Biochemist: The target is an RRM domain-containing protein, with this sequence: MRSSAEVRLLVRNIAKGVSSTEIAELFAPFGCDPERIALPRDRRTRRRKGIAYVIVANGRLAAAAIEALQHAVLAEKTVTVEIADERPPKPPRGRRFSAPR

The starting minibinder is: ESLLELLELLLQRVPGGNPDIEEAIMSLMNFMRRMRRRGGSRREIRIFERFLRIILRMIEEERRRRRRQ

Backbone model:
Amino acid sequence: MRSSAEVRLLVRNIAKGVSSTEIAELFAPFGCDPERIALPRDRRTRRRKGIAYVIVANGRLAAAAIEALQHAVLAEKTVTVEIADERPPKPPRGRRFSAPR
Amino acid sequence: ESLLELLELLLQRVPGGNPDIEEAIMSLMNFMRRMRRRGGSRREIRIFERFLRIILRMIEEERRRRRRQ
């Protein structure tokens, strides 16, 4: 049984011009892999969604980052940091008419 | 007064060598070395102070746990 595992964090309210390098610099005290920072885009508009995913080495560092970076100012906006949840896969669907009747 | 000396003292006082607390102190020491080379911005100094306070809390809780054994 391992005593620590990587934790994925979700950063919200990120200004549009912020780079992954700037995110990595914000997380530098807690350590992150800058190549594993994700800045997803909206498929429809091709613009950034204003969120980022960052991976830290363990839960203690994750808790510290959440508390220490809460409402930190980056590019004149205040960010929030939280643990990223994995959504369960969507259940199969596909039939317009599969409901039991 | 050197903050590196404080951090080195904190490493010696981690009860039982808790690896997560030790890793947090090492991360903070690495960050402080970077700030010394470049000068720390106001944001970086604020984050450093908050992280240090969190680490001190972690050490205190670990110390309390061990005294109950």
């Amino acid at each position: 049984m391992r005593s620590s595992a990587e934790v994925r964090l979700l950063v919200r309210n990120i200004a549009k011009g912020v780079s992954s390098t700037e995110i990595a610099e914000l997380f530098a005290p807690f350590g992150c892999d800058p190549e594993r920072i994700a800045l997803p885009r909206d498929r429809r508009t091709r613009r950034r969604k204003g969120i980022a995913y960052v991976i830290v080495a363990n839960g203690r560092l994750a808790a510290a980052a959440i508390e220490a970076l809460q409402h930190a100012v980056l590019a004149e906006k205040t960010v929030t940091v939280e643990i990223a949840d994995e959504r369960p896969p969507k259940p199969p669907r596909g039939r317009r008419f599969s409901a039991p009747r | 007064e050197s903050l590196l000396e404080l951090l080195e003292l904190l490493l010696q006082r981690v009860p039982g060598g808790n690896p997560d607390i030790e890793e947090a102190i090492m991360s903070l020491m690495n960050f402080m070395r970077r700030m010394r080379r470049r000068g720390g911005s106001r944001r970086e100094i604020r984050i450093f102070e908050r992280f240090l306070r969190i680490i001190l809390r972690m050490i205190e809780e670990e110390r309390r746990r061990r005294r109950r054994q």

Structural biologist: Every structure and binding outcome here is predicted by computation, not measured.

Biochemist: The first step swaps in E23L and I54R. Binder Glu23 hydrogen-bonds to target Asn58 and touches Leu61, while binder Ile54 rests on target Ala64, Glu67 and Ala68. Does this reduce the binder's hold?

Structural biologist: Yes, the predicted hold is reduced, with no reliable bound structure. Leucine cannot make that side-chain hydrogen bond, and arginine probably suits the alanine surface poorly. The starting design stays the reference.

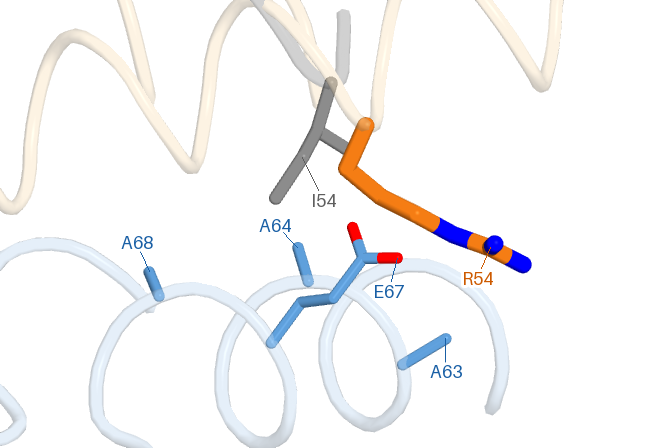
I54R near target Ala64, Glu67 and Ala68, with the old side chain gray, the new one orange and target residues blue. Throughout, dashed lines are the polar contacts of just the one model drawn; only those that persist from model to model count as bonds in the text.

Biochemist: Next come A24V, L28V, R43A and F51Y. Binder Ala24 and Leu28 graze target Leu61 and Pro29, respectively. Binder Arg43 contacts target Leu26 and the Val73 backbone, and binder Phe51 lies against target Pro29, Phe30 and Ala64. Would these hurt the grip?

Structural biologist: Yes, they would weaken predicted binding, leaving the placement uncertain. Losing arginine's hydrogen bond or burying tyrosine's hydroxyl could each be responsible.

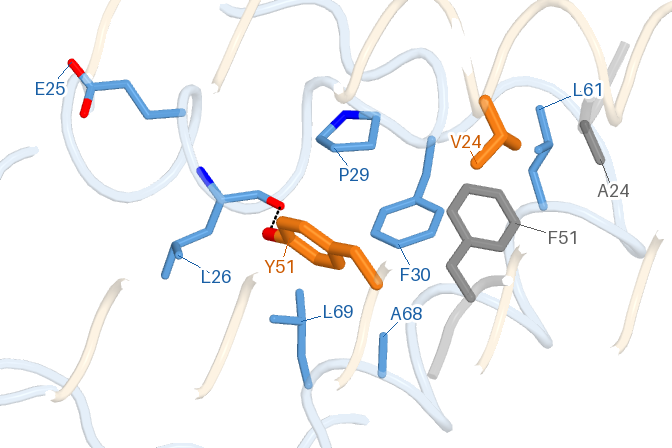
F51Y and A24V near target Pro29, Phe30 and Leu61.

Biochemist: Binder Arg34 brushes target Ala28, and binder Ile54 covers the target's alanines. Do R34F and I54K keep, gain or lose binding?

Structural biologist: They are likely to lose a great deal, and no convincing complex emerges. Position 54 again receives a charge where a nonpolar side chain seems to fit, though R34F may contribute.

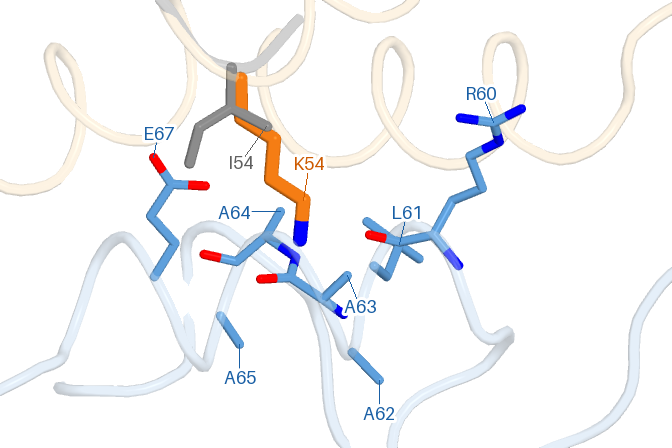
I54K, overlaid on the reference pose, near target Ala63, Ala64 and Glu67.

Biochemist: F31M and F51L replace the binder rings that meet target Ala28 and Pro29, and Pro29, Phe30 and Ala64, respectively. An upgrade?

Structural biologist: No, a large predicted downgrade, without a dependable pose. Both replacements are hydrophobic, which suggests that shape matters too: aromatic faces stack well against proline.

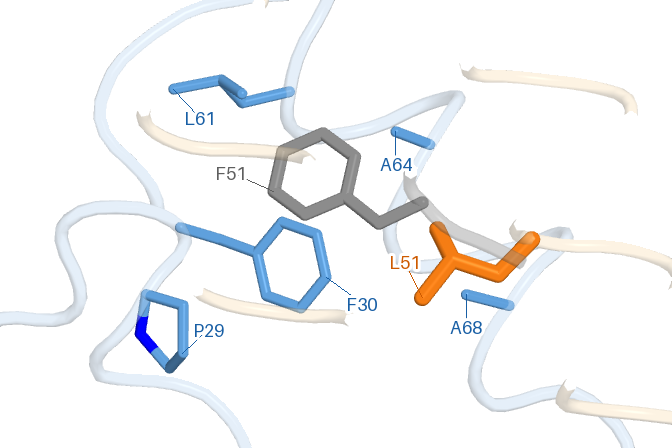
F51L near target Pro29, Phe30 and Ala64.

Biochemist: Is binding preserved with E23K and I47V? Binder Glu23 bonds to target Asn58, and binder Ile47 nestles against target Pro29, Phe30 and Leu69.

Structural biologist: No, predicted binding falls sharply, and the arrangement is unresolved. Lysine cannot accept a hydrogen bond as glutamate does, and the shorter valine may leave a hydrophobic gap.

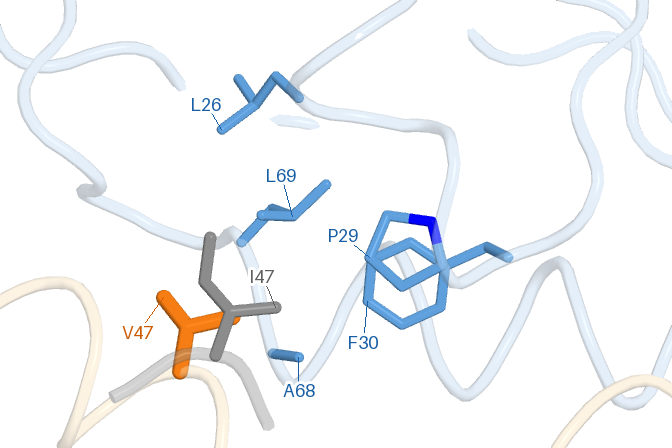
I47V near target Pro29, Phe30 and Leu69.

Biochemist: Binder Asp20 leans on target Arg60, and binder Phe31 on target Ala28 and Pro29. Do D20N and F31Y loosen the hold?

Structural biologist: Yes, the modelled hold is weaker, with no trustworthy pose. Asparagine removes a negative charge beside the arginine, a plausible cost, but tyrosine's added hydroxyl could also matter.

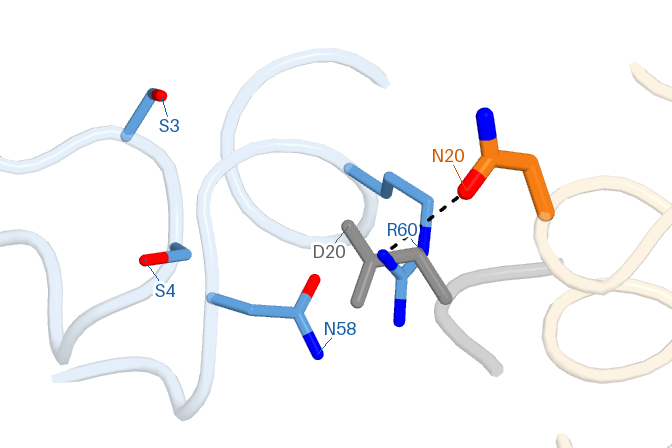
D20N near target Ser4, Asn58 and Arg60.

Biochemist: Would F31Y, R34Q, I47H and F51N hurt the grip? The original binder residues line the target from Ala28 to Phe30, with Ile47 also reaching target Leu69 and Phe51 reaching target Ala64.

Structural biologist: Yes, predicted binding is far weaker, and the binder finds no clear seat. Polar histidine and asparagine would probably shed water without finding good partners on this greasy patch.

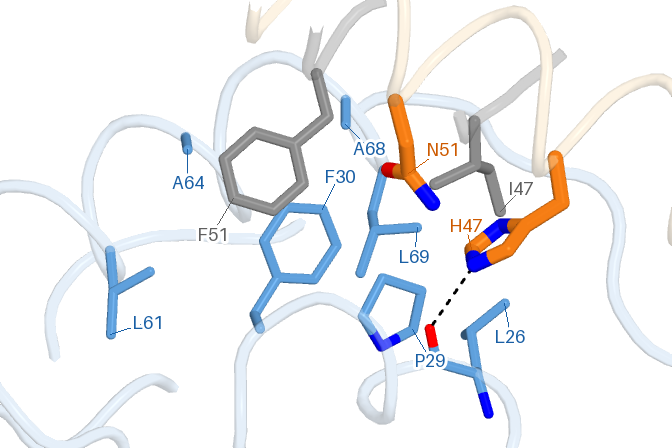
F51N and I47H near target Pro29, Phe30 and Leu69.

Biochemist: F51I changes the binder ring over target Pro29, Phe30 and Ala64, and M58Q changes a methionine lying along target Arg60. Keep, gain or lose?

Structural biologist: A heavy loss is expected, with the pose in doubt. Isoleucine lacks the ring's broad face, and glutamine may cover arginine's hydrocarbon stem less well.

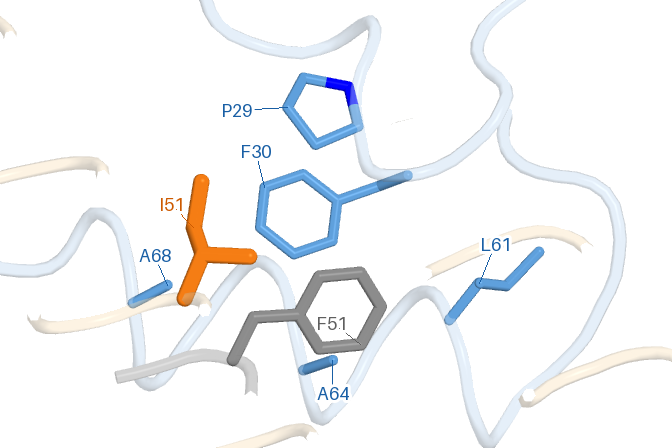
F51I near target Pro29, Phe30 and Ala64.

Biochemist: Are E23W and S27D an upgrade? Binder Glu23 contacts target Asn58 and Leu61, while binder Ser27 skims target Pro29, Phe30 and Leu61.

Structural biologist: No, a steep predicted downgrade, with no settled complex. Tryptophan would forfeit glutamate's hydrogen bond, and aspartate would put a charge against nonpolar residues.

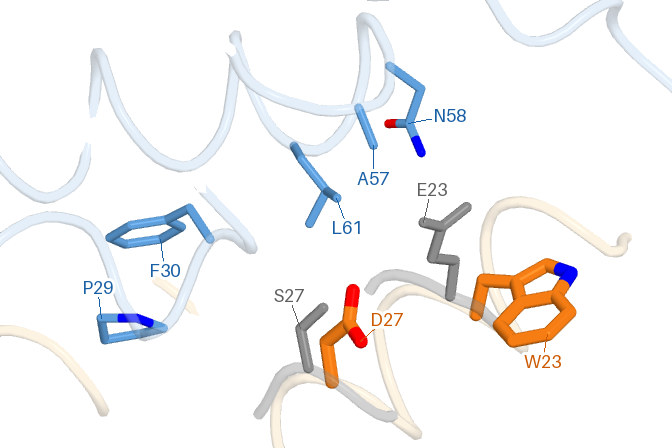
S27D and E23W near target Phe30, Asn58 and Leu61.

Biochemist: Now E1P, Q12E, D20E and R43M. Binder Glu1 and Gln12 have no lasting target contacts. Binder Asp20 meets target Arg60, and binder Arg43 meets target Leu26 and Val73. Is binding preserved?

Structural biologist: No, it is predicted to drop, and the geometry is uncertain. Methionine cannot donate arginine's hydrogen bond, and glutamate's extra length may misplace the charge at position 20.

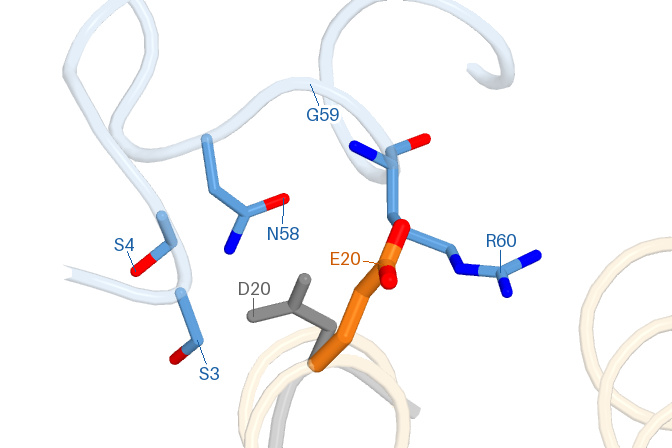
D20E, overlaid on the reference pose, near target Ser4, Asn58 and Arg60.

Biochemist: N18E changes a binder loop residue, and E44Q one in its third helix. Neither original touches the target steadily. Is the hold reduced?

Structural biologist: No, the predicted hold becomes much firmer. Binder Glu18 forms a salt bridge with target Arg60, as does binder Glu62, and binder Ile21 now rests against that arginine. Binder Gln44 makes no steady contact. Charge pairing around Arg60 is the likeliest explanation, though neither swap is assessed alone. Both enter the new reference.

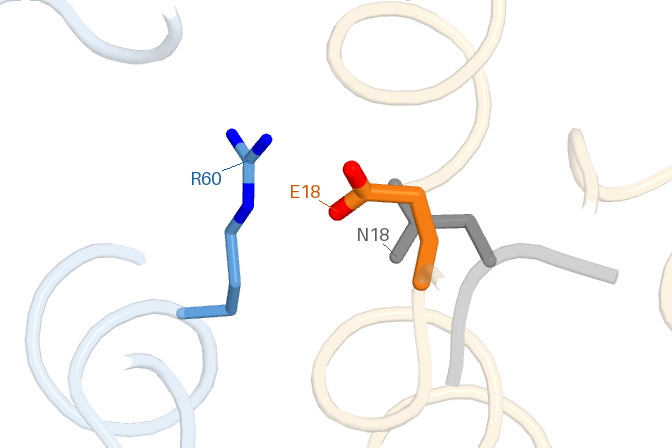
N18E beside target Arg60.

Biochemist: Would E18M, F31L, R34N and R57Q hurt this reference's grip? Binder Glu18 and Arg57 form salt bridges with target Arg60 and Glu67, respectively. Binder Phe31 covers target Ala28 and Pro29, and binder Arg34 now hydrogen-bonds to the Ala28 backbone.

Structural biologist: Yes, severely, in a prediction that yields no credible pose. The swaps remove both charge pairings and an aromatic face, so the cost may be shared.

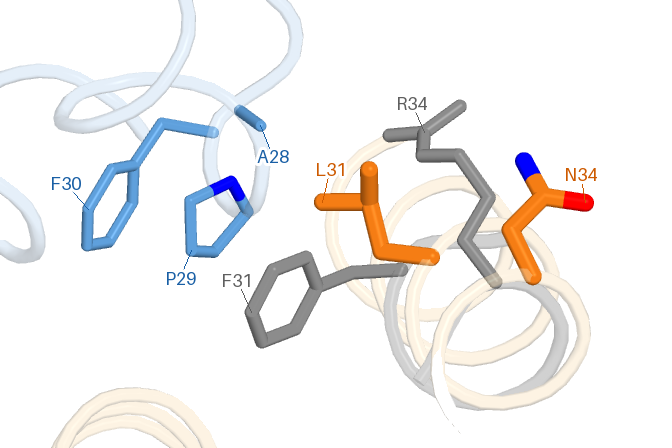
F31L and R34N, overlaid on the reference pose, near target Ala28, Pro29 and Phe30.

Biochemist: Next are D20A, L28R, R50I and F51W. Binder Asp20 now bonds to target Ser4 and touches Asn58 and Arg60. Binder Arg50 bonds to the target's Glu67 backbone and touches Ala68. Binder Leu28 grazes target Pro29, and binder Phe51 occupies its usual patch. Keep, gain or lose?

Structural biologist: They are likely to lose substantially, with no well-defined complex. Alanine and isoleucine give up side-chain hydrogen bonds, and tryptophan may not match phenylalanine's fit.

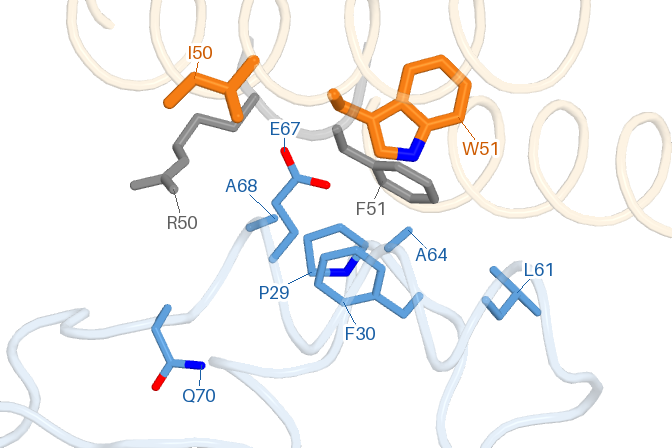
R50I and F51W, overlaid on the reference pose, near target Pro29, Phe30, Glu67 and Ala68.

Biochemist: Are I21V, E23Q, A24L and I54V an upgrade? In that order, the binder residues contact target Arg60, Asn58 and Leu61, Leu61 alone, and the Ala64, Glu67 and Ala68 surface.

Structural biologist: No, a major predicted downgrade, leaving the docking unclear. The valines may underfill their sites while leucine crowds target Leu61, and glutamine loses a charge.

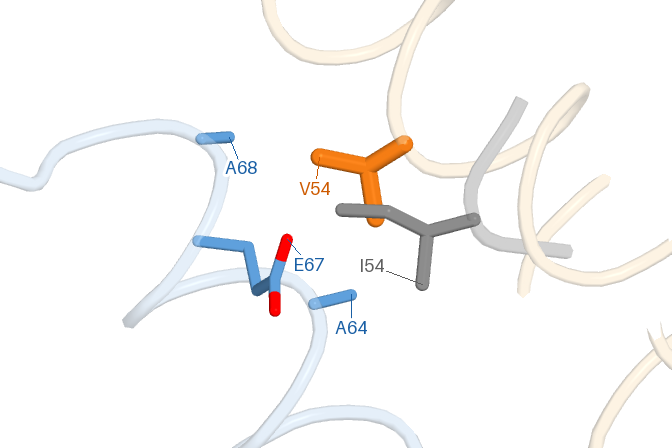
I54V near target Ala64, Glu67 and Ala68.

Biochemist: Is binding preserved with S27T and F48A? Binder Ser27 now hydrogen-bonds to the target's Pro29 backbone, and binder Phe48 has no stable target contact.

Structural biologist: Preserved and improved, the prediction says. Binder Thr27 trades that bond for packing against target Phe30 and Leu61, probably helped by its added methyl. Binder Ala48 stays out of contact, though it could act indirectly. Binder Gln44 gains a hydrogen bond to the target's Glu25 backbone and binder Phe51 reaches target Leu61, while the Glu62 bridge to the target lapses. Both swaps join the reference.

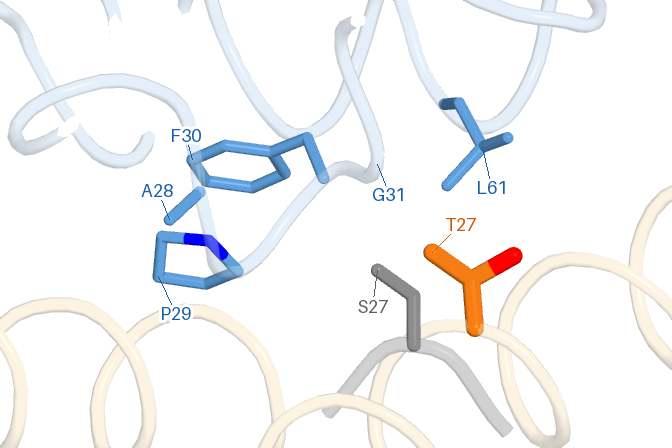
S27T near target Pro29, Phe30 and Leu61.

Biochemist: Do P15R, P19A, I21L and R50K reduce the hold? The binder's two prolines make no steady target contact, and its Ile21 touches target Arg60. Binder Arg50 now lies on target Ala68 and bonds to its backbone.

Structural biologist: No, the computed hold becomes firmer. Binder Lys50 keeps both interactions, with a similar charged tip and hydrocarbon stem. Binder Leu21 only brushes target Arg60, binder Glu18 adds packing there, and binder Arg15 and Ala19 remain out of contact. These small shifts do not clearly explain the gain. All four swaps carry forward.

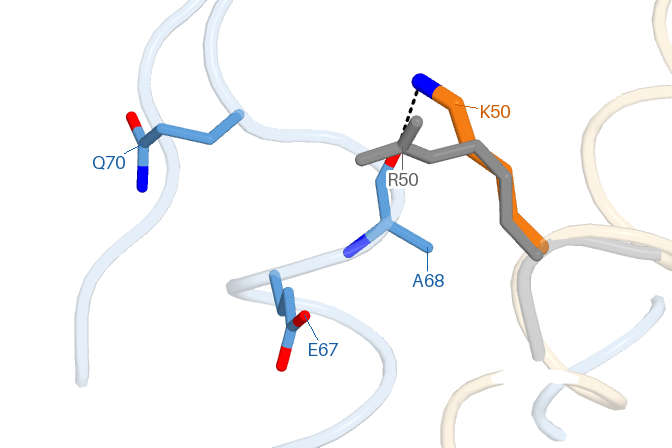
R50K near target Glu67, Ala68 and Gln70.

Biochemist: Would E23Q, T27M, F31R and Q44D hurt the grip? Binder Glu23 and Gln44 hydrogen-bond to target Asn58 and the Glu25 backbone, respectively. Binder Thr27 meets target Phe30 and Leu61, and binder Phe31 meets target Ala28 and Pro29.

Structural biologist: Yes, predicted binding weakens greatly, and no pose is persuasive. Methionine may overfill a small site, arginine replaces the ring against proline, and aspartate could be repelled by target Glu25.

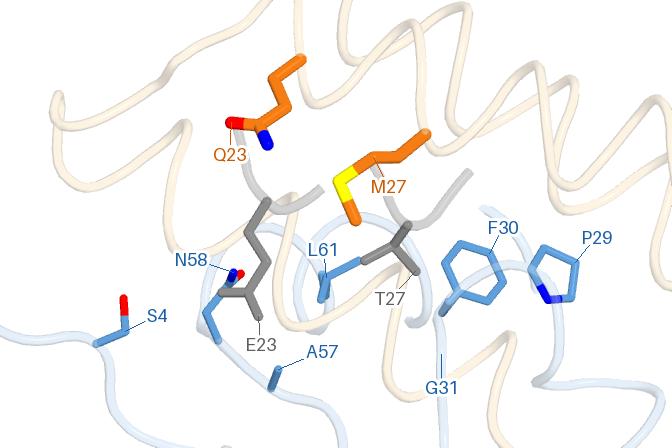
T27M and E23Q, overlaid on the reference pose, near target Phe30, Asn58 and Leu61.

Biochemist: Which design comes out best?

Structural biologist: The one carrying P15R, N18E, P19A, I21L, S27T, E44Q, F48A and R50K. It has a confidently modelled interface and far better predicted binding than the start: ESLLELLELLLQRVRGGEADLEEAIMTLMNFMRRMRRRGGSRRQIRIAEKFLRIILRMIEEERRRRRRQ

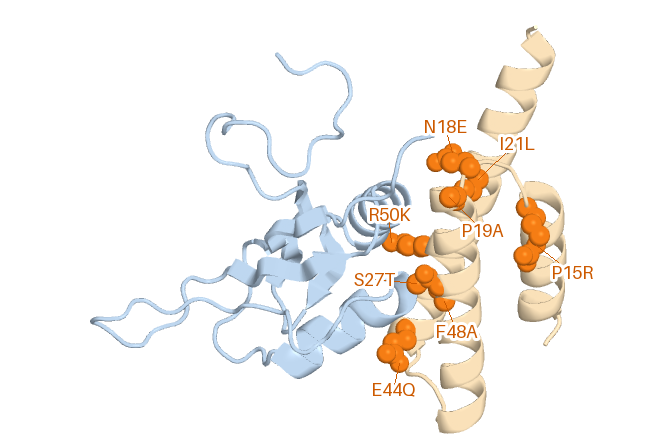
The final complex, with the target pale blue, the binder pale orange and side chains that differ from the start as orange spheres.

Biochemist: What does this target want from a binder?

Structural biologist: The predictions favor close-fitting hydrophobic cover over target Pro29, Phe30, Leu61, Ala64, Ala68 and Leu69. On the binder, that means phenylalanine at 31 and 51, isoleucine at 47 and 54, and compact Ala24 and Thr27.

They also favor acids around target Arg60: binder Glu18, Asp20 and Glu62, whose salt bridge is back in the final model, with Met58 packed alongside. At the edges, binder Glu23 bonds to target Asn58, and binder Arg57 pairs with target Glu67. Binder Arg43, Gln44 and Lys50 donate hydrogen bonds to the target backbone.

The predictions disfavor charging or resizing the hydrophobic contacts, replacing either phenylalanine, and stripping away the polar anchors. Because every step combines swaps, each single-position preference remains an inference.